# Engineering a Nanobody Against Holo-[acyl-carrier-protein] Synthase

The target was a bacterial holo-[acyl-carrier-protein] synthase.

Target sequence: MEIGTDIIEISRIDYLRGKYPKFCSRIFTSREIAYCEQKKYPSQHYAARFAAKESILKALGKEDIGSIPFKDLEIINGPSGKPEVYFYGKARALIQKKGIKEIKVSLSHSKNYAIAIAQIW

Starting nanobody, numbered sequentially along the chain: QVQLQESGGGLVQAGGSLRLSCTYSGQTSSILVLGWFRQAPGKERETVATISRFGDDTQYADAVKGRFTISRDNAKDTVYLEMNSLKPEDTAVYYCASAVRKSGRGSKFNWGQGTQVTVSS

Backbone model:
């Protein structure tokens, strides 16, 4: 079992999202963008998902995450509001190669920060 | 602003097919993503399918994978949802929506009026 965590300032995500037209499309899937942009305050939801992707990559280990794009990871809330993780492309191949059976994430945010934790086994 | 108008809903028997269309107009160069959403009676609106601005990123809800296809025709400013192997649980009002990037840092999410799809057993 491996664990990863990350914390990020929401204002950093807010700044990048506002300043650079391609920021969101490079980091987030179309489904994640649609989810976040429906929220009253999109930046905290983007920040939490960014932190979740960082947490997952940390849990996978630095030598194994080489050139995995953030868009290969997708965090979407299921019907109960529980976050679920989907893998595509290079990330999916790595998950299969390593024989990973389960990945869970938890997300939270305050006014100024978003945090995530990821567990894999 | 982006305006959206859905069409193509109706009554169809289980196992049948429908194609929904959504024309969009206004500041369409600002579109980040387009999507189809649905709301069944007494349930919350859920994501069905999303597509990126250039069509290179499509995502689907698990319940519709392999049966539904989202696509867009940029020459006609139209996004489609091809629905095959329809089931009674697909009965819902279907909405087209877009997330747009505005001047500055904000994004805006715009909804169409909705079109009813009814699948009889």
């Amino acid at each position: 079992m491996e664990i990863g965590t990350d914390i990020i300032e929401i204002s950093r995500i807010d700044y990048l999202r506002g300043k650079y037209p391609k920021f969101c499309s490079r980091i987030f899937t179309s489904r994640e963008i649609a989810y976040c942009e429906q929220k009253k305050y999109p930046s905290q939801h983007y920040a939490a998902r960014f932190a979740a992707k960082e947490s997952i990559l940390k849990a996978l280990g630095k030598e194994d995450i080489g050139s995995i794009p953030f868009k290969d990871l997708e965090i979407i809330n299921g019907p109960s509001g529980k976050p679920e993780v989907y893998f595509y492309g290079k990330a999916r191949a790595l998950i299969q190669k390593k024989g990973i059976k389960e990945i869970k994430v938890s997300l939270s945010h305050s006014k100024n920060y978003a945090i995530a934790i990821a567990q894999i086994w | 602003q982006v305006q959206l108008q859905e069409s193509g809903g109706g009554l169809v028997q289980a196992g049948g097919s429908l194609r929904l269309s959504c024309t969009y107009s206004g500041q369409t160069s600002s579109i980040l993503v387009l999507g189809w959403f649905r709301q069944a009676p007494g349930k919350e609106r859920e994501t069905v399918a999303t597509i990126s601005r250039f069509g290179d990123d499509t995502q689907y809800a698990d319940a519709v994978k392999g049966r539904f296809t989202i696509s867009r025709d940029n020459a006609k400013d139209t996004v489609y949802l091809e629905m095959n192997s329809l089931k009674p649980e697909d009965t819902a009002v279907y909405y087209c929506a877009s997330a747009v990037r505005k001047s500055g840092r904000g994004s805006k999410f715009n909804w169409g009026q909705g079109t009813q799809v009814t699948v009889s057993s």

All structures and effects on binding were computational predictions, not measurements.

## Round 1: Position 33

With valine 33 mutated to alanine in CDR1, the binder was predicted to track the starting sequence closely. Valine had rested against the target's helical residues Ser30, Ile33 and Ala34, whereas alanine reached only Ser30. The extra packing apparently added little, and the starting sequence remained the parent.

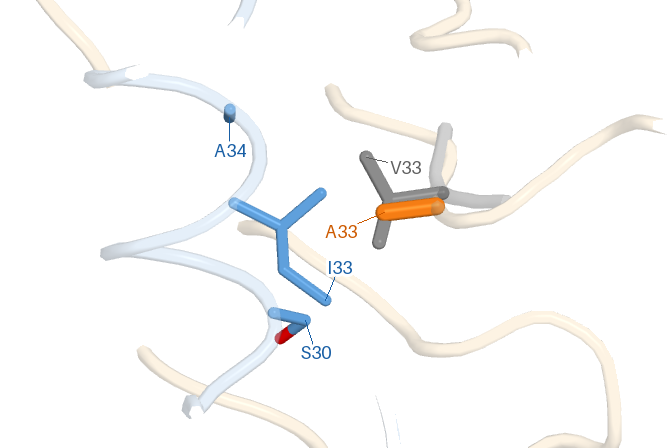
Valine 33 to alanine beside target Ser30, Ile33 and Ala34, with the old side chain gray, the new one orange and target residues blue. Dashes in these pictures mark polar contacts in a single prediction; the discussion ignores those that don't recur across predictions.

## Round 2: Position 32

Mutating leucine 32 to methionine in CDR1 raised predicted binding. Leucine had contacted target Ile33, and methionine reached Glu37 as well, although binder Val33 lost touch with target Ala34. The longer, unbranched side chain probably lay more easily along the helix. This variant became the parent sequence.

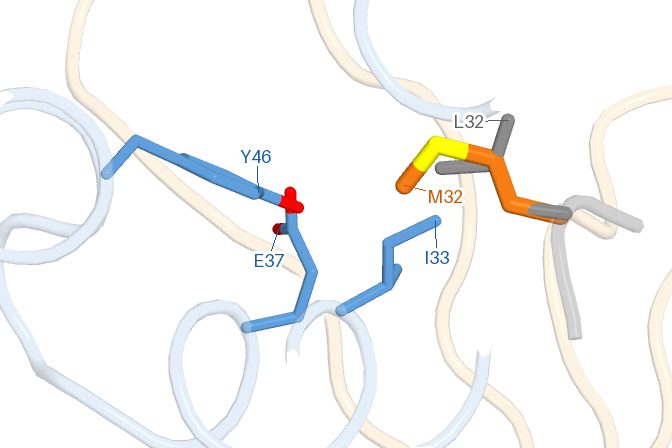
Leucine 32 to methionine near target Ile33, Glu37 and Tyr46.

## Round 3: Position 101

For the binder carrying arginine 101 to aspartate in CDR3, modelled association was on par with the parent sequence. The position lost its hydrogen bond to the backbone of target Gly18 and its contact with Pro21. Perhaps in compensation, binder Lys102 formed a salt bridge with target Asp14, though it also lay against the like-charged Arg17. The mutation was not kept.

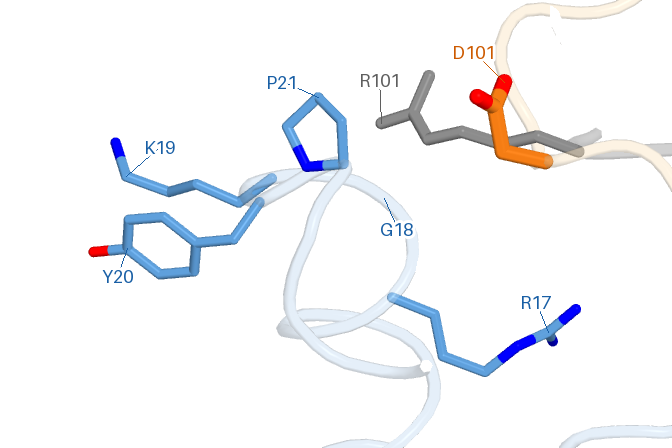
Arginine 101 to aspartate beside target Arg17 through Pro21.

## Round 4: Position 100

With valine 100 mutated to serine in CDR3, the binder was expected to match the parent sequence, which was retained. Both side chains only grazed target Glu37, suggesting that polarity mattered little here. Elsewhere, binder Asp57 gained packing against target Lys71.

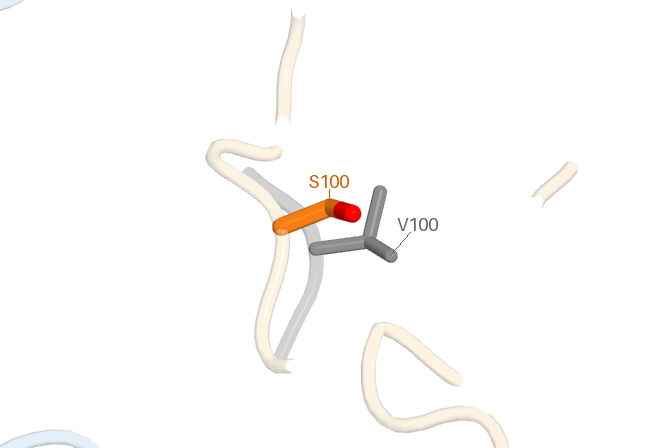
Valine 100 to serine, with no target residue near enough to draw.

## Round 5: Positions 104 and 106

Introducing glycine 104 to isoleucine and glycine 106 to leucine in CDR3 lowered predicted binding, and both were discarded. Ile104 met target Gly18, while Leu106 found no lasting partner. Binder Val33 regained target Ala34, but binder Arg101 lost target Pro21. The loop may have needed the backbone freedom of one or both glycines.

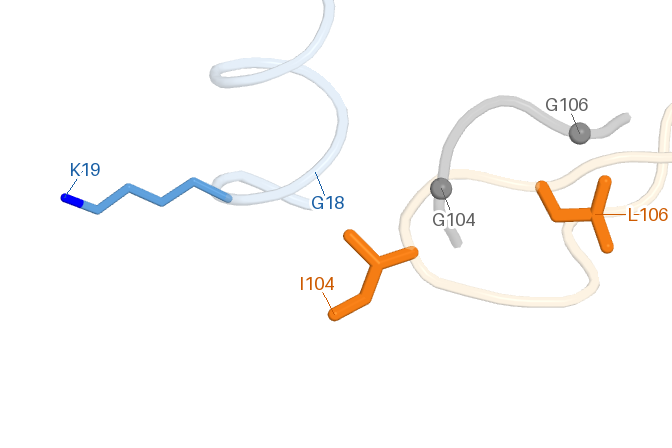
Glycine 104 to isoleucine and glycine 106 to leucine near target Gly18 and Lys19, with the old binder superimposed on the new pose.

## Round 6: Positions 57 and 105

For the binder carrying aspartate 57 to leucine in CDR2 and arginine 105 to serine in CDR3, predicted association was strongly disfavored, and no reliable binding mode emerged. In the parent sequence, Asp57 hydrogen-bonded to target Ser30 and formed a salt bridge with Lys71, neither of which leucine's side chain could do. Binder Arg105 only brushed target Asp14 and Tyr41. Losing the aspartate was therefore the likelier cause, although the mutations were not separated. Neither was kept.

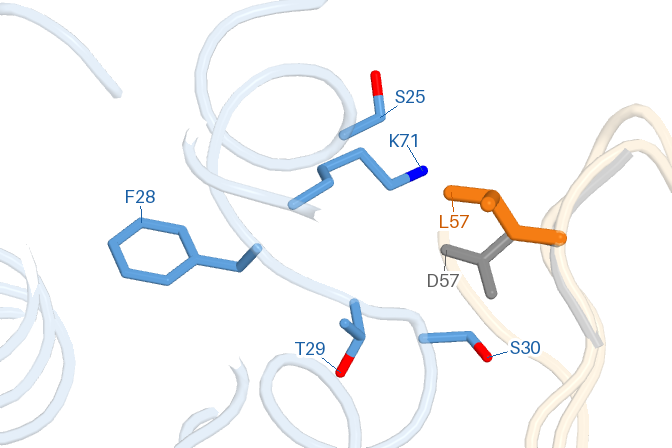
Aspartate 57 to leucine, overlaid on the earlier pose, near target Thr29, Ser30 and Lys71.

## Round 7: Positions 50 and 104

With threonine 50 mutated to tyrosine in CDR2 and glycine 104 to histidine in CDR3, the binder was predicted to fall far short of the parent sequence. It could not be placed with confidence and was dropped. Thr50 had nestled against target Ser30 and Arg31, hydrogen-bonding to the serine and to the arginine's backbone, whereas binder Gly104 only skimmed target Arg17. An aromatic ring plausibly overfilled the threonine's site, though the histidine may have contributed.

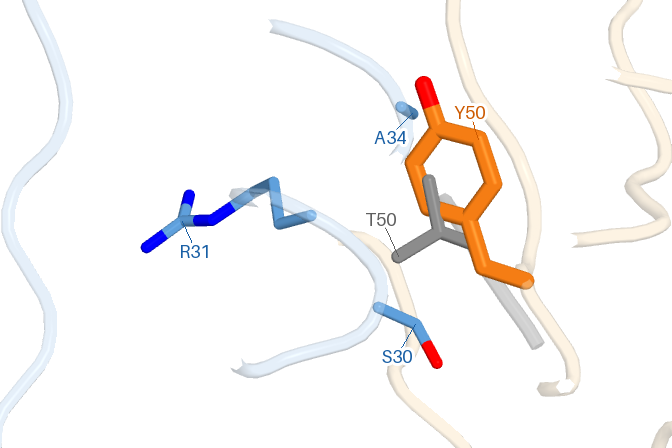
Threonine 50 to tyrosine beside target Ser30, Arg31 and Ala34.

## Round 8: Position 107

Mutating serine 107 to arginine in CDR3 left predicted binding intact. Serine had hydrogen-bonded to the backbone of target Glu37 and Lys39, while arginine made only glancing contact with Glu37. Those bonds thus appeared dispensable. The parent sequence was unchanged.

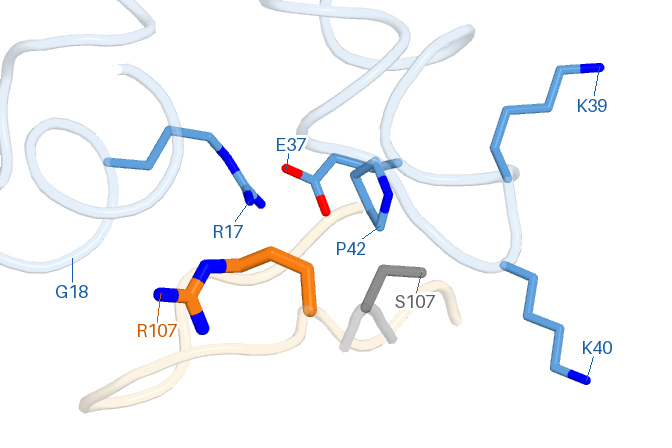
Serine 107 to arginine near target Glu37, Lys39, Lys40 and Pro42.

## Round 9: Position 52

For the binder carrying serine 52 to glycine in CDR2, computed association was favored over the parent sequence, and the mutation was carried forward. Both residues scarcely reached target Ser30, and binder Asp57 lost a hydrogen bond to that serine, so the contacts did not explain the gain. Glycine may have given the loop more room or flexibility.

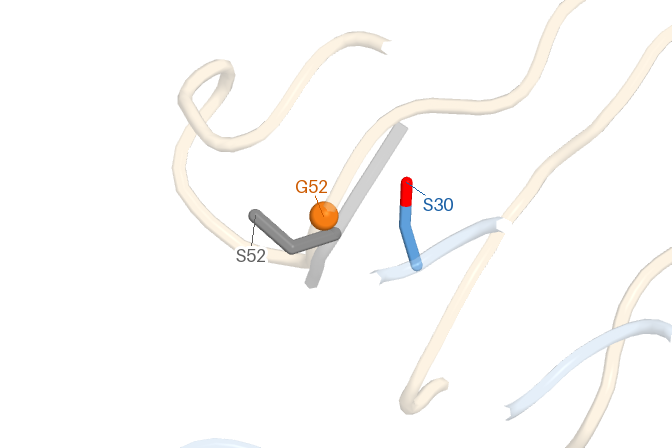
Serine 52 to glycine beside target Ser30.

## Round 10: Position 101

With arginine 101 mutated to aspartate in the new parent sequence, the binder was predicted to perform about as well as that parent. The hydrogen bond to the backbone of target Gly18 disappeared and contact with Pro21 became marginal, again suggesting that the arginine was not essential. The mutation was set aside.

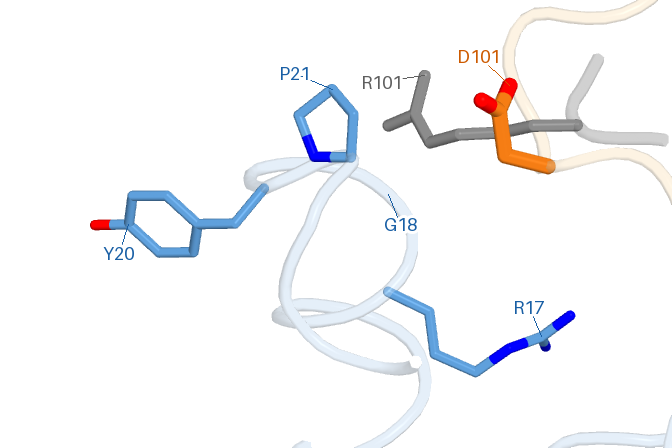
Arginine 101 to aspartate near target Arg17, Gly18, Tyr20 and Pro21.

## Round 11: Position 54

Introducing phenylalanine 54 to aspartate in CDR2 left modelled binding essentially unchanged, and the parent sequence stood. Neither residue engaged the target consistently, which probably explained why a charge could replace an aromatic ring. Elsewhere, binder Ser107 picked up contact with target Pro42.

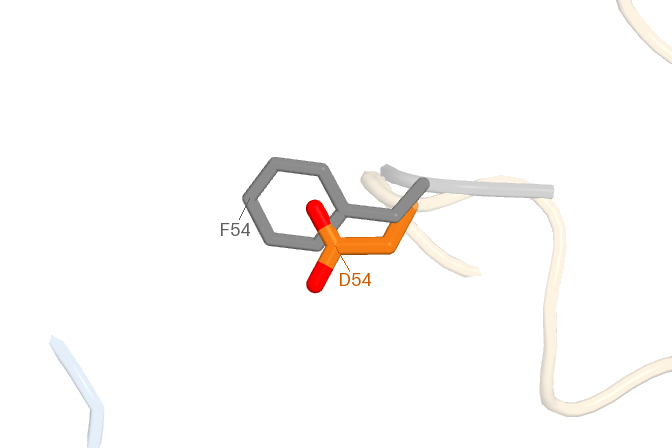
Phenylalanine 54 to aspartate, with no target residue within drawing range.

## Round 12: Position 99

For the binder carrying alanine 99 to glycine in CDR3, predicted association was disfavored relative to the parent sequence. Removing the methyl group ended this position's packing against target Glu37 and may also have loosened the loop. New contacts from binder Met32 to target Cys24 and from binder Ser107 to target Pro42 evidently did not compensate. Alanine was retained.

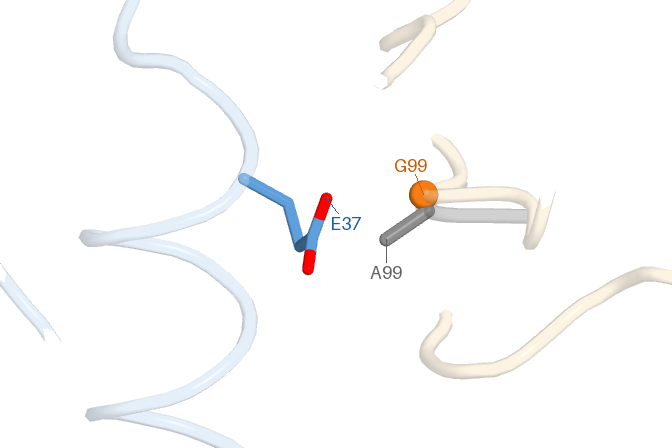
Alanine 99 to glycine beside target Glu37.

## Round 13: Positions 33 and 101

With both valine 33 to alanine and arginine 101 to aspartate included, the binder was predicted to outbind the parent sequence, and replaced it. Ala33 kept contact with target Ser30 and Ile33 but released Ala34, while binder Asp101 lay against target Pro21 without the arginine's bond to Gly18.

The contacts of CDR2 also changed. Binder Ile51 gained a backbone hydrogen bond to target Ser30, binder Arg53 a hydrogen bond to target Ser25, and binder Asp56 a salt bridge with target Lys71. Binder Asp57 gave up packing against target Thr29 and Ser30, along with its own backbone's bond to Ser30.

Neither mutation had helped alone, although Ala33 had been tried only in the starting sequence. In this combination, the smaller side chain may have let CDR2 settle differently against the target.

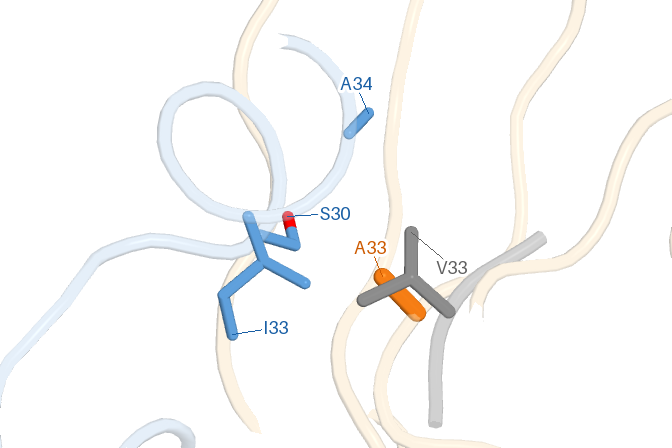
Valine 33 to alanine beside target Ser30, Ile33 and Ala34.

## Round 14: Positions 33 and 109

Introducing alanine 33 to tyrosine in CDR1 and phenylalanine 109 to methionine in CDR3 sharply lowered predicted binding and left no dependable model of the complex. Tyrosine may have been too large for the space beside target Ser30 and Ile33. Methionine also replaced a ring that had covered target Ala34, Glu37 and Gln38. Either could have been responsible, and both were rejected.

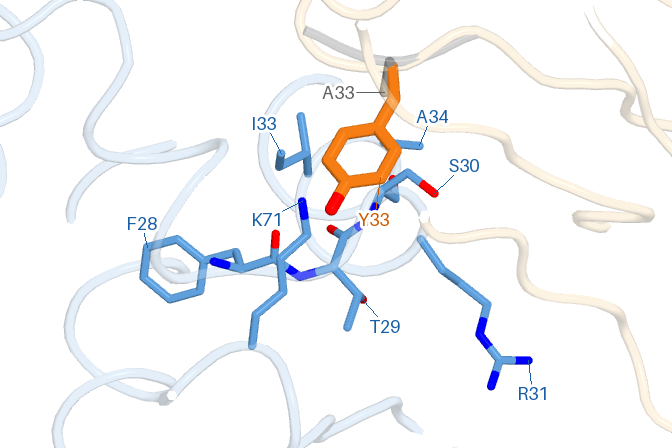
Alanine 33 to tyrosine, overlaid on the earlier pose, near target Ser30, Ile33 and Ala34.

## Round 15: Positions 52 and 53

For the binder carrying glycine 52 to tryptophan and arginine 53 to leucine in CDR2, computed association was heavily disfavored, and its placement was uncertain. Arg53 had lain along target Lys22 and hydrogen-bonded to Ser25 and the backbone of Pro21. Leucine's side chain could not supply those bonds, and tryptophan may have crowded target Ser30. Their separate effects were unresolved, and the parent sequence was kept.

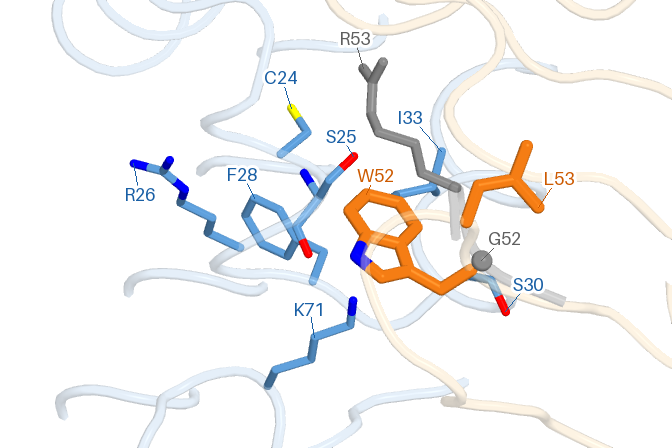
Glycine 52 to tryptophan and arginine 53 to leucine, overlaid on the earlier pose, near target Ser25, Ser30 and Lys71.

## Round 16: Positions 32 and 101

With methionine 32 returned to leucine and aspartate 101 to arginine, the binder was expected to underperform the parent sequence. Leu32 no longer reached target Glu37, although binder Ser107 now did, and binder Arg101 recovered its bond to target Gly18. However, binder Arg53, Asp56 and Lys102 lost their polar links to target Ser25, Lys71 and Asp14, respectively. These positions thus seemed to act partly through other binder residues. Neither reversion was kept.

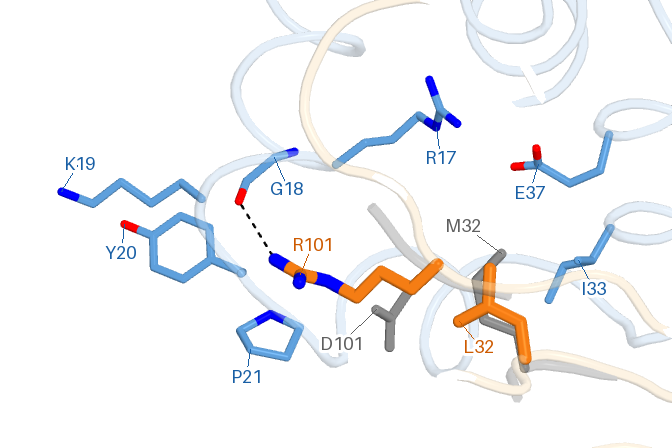
Methionine 32 to leucine and aspartate 101 to arginine near target Gly18, Pro21, Ile33 and Glu37.

## Round 17: Position 32

Mutating methionine 32 to arginine greatly lowered predicted binding, and no convincing complex was found. Methionine had packed against target Ile33 and Glu37. Although the glutamate offered a possible ionic partner, burying a larger, charged group beside the isoleucine was probably too costly. Methionine stayed.

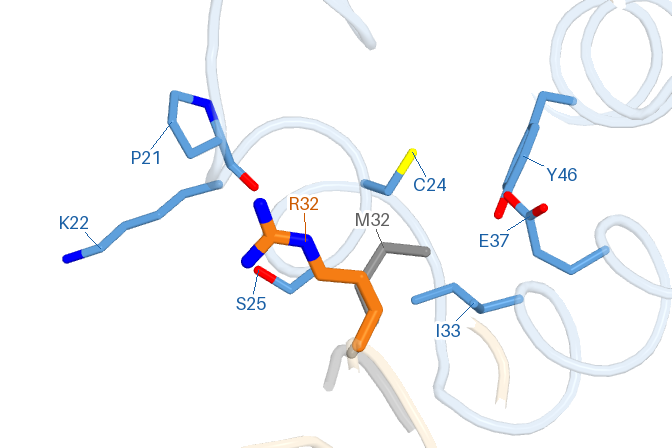
Methionine 32 to arginine near target Cys24, Ile33, Glu37 and Tyr46.

## Round 18: Positions 50 and 101

For the binder carrying threonine 50 to isoleucine and aspartate 101 to serine, modelled association was far less favorable than for the parent sequence, with no trustworthy pose. Isoleucine lacked the hydroxyl that suited threonine to target Ser30 and the Arg31 backbone. Serine replaced a residue resting on target Pro21. Together with round 7, this pointed toward position 50, though it was never mutated alone. Both mutations were discarded.

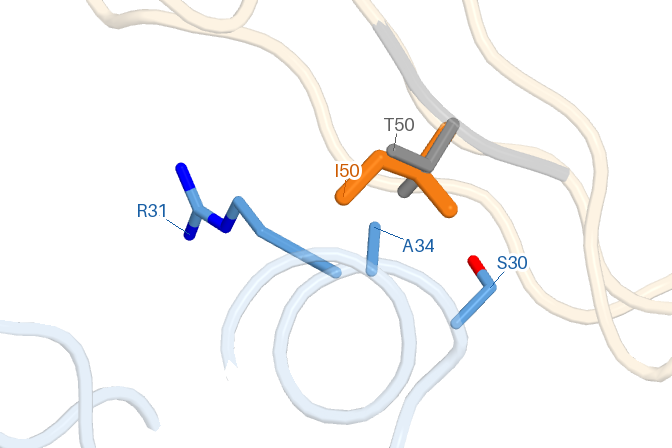
Threonine 50 to isoleucine, overlaid on the earlier pose, beside target Ser30, Arg31 and Ala34.

## The final design and what the target favors

The best design came from round 13 and was predicted to bind far better than the start, with a confidently modelled interface. It carried leucine 32 to methionine, valine 33 to alanine, serine 52 to glycine and arginine 101 to aspartate.

Final sequence: QVQLQESGGGLVQAGGSLRLSCTYSGQTSSIMALGWFRQAPGKERETVATIGRFGDDTQYADAVKGRFTISRDNAKDTVYLEMNSLKPEDTAVYYCASAVDKSGRGSKFNWGQGTQVTVSS

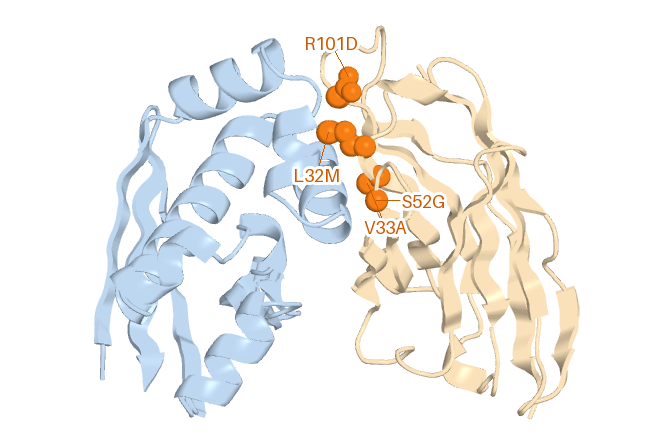
The final complex, with the target pale blue, the binder pale orange and side chains that differ from the start as orange spheres.

The predictions favored close packing along the target helix from Ser30 to Gln38. On the binder, this came from a flexible, nonpolar methionine at 32, small alanines at 33 and 99, and the aromatic Phe109 and Trp111.

Around that core, they favored polar partners. Binder Thr50, Asp57 and Gln59 hydrogen-bonded to the target's Ser30 and Arg31 region, binder Arg53 reached target Ser25, and the binder's acidic Asp56 and Asp57 paired with target Lys71. Glycine was preferred at binder position 52. Aspartate at 101 was favored only alongside Ala33, in a design where binder Lys102 paired with target Asp14.

Binder positions 54, 100 and 107 tolerated the substitutions tried. The predictions argued against arginine at 32 and glycine at 99. On the less certain evidence of paired mutations, they also disfavored large rings at 33, 50 or 52, nonpolar replacements at 50, 53 or 57, and bulky residues in place of the glycines at 104 and 106.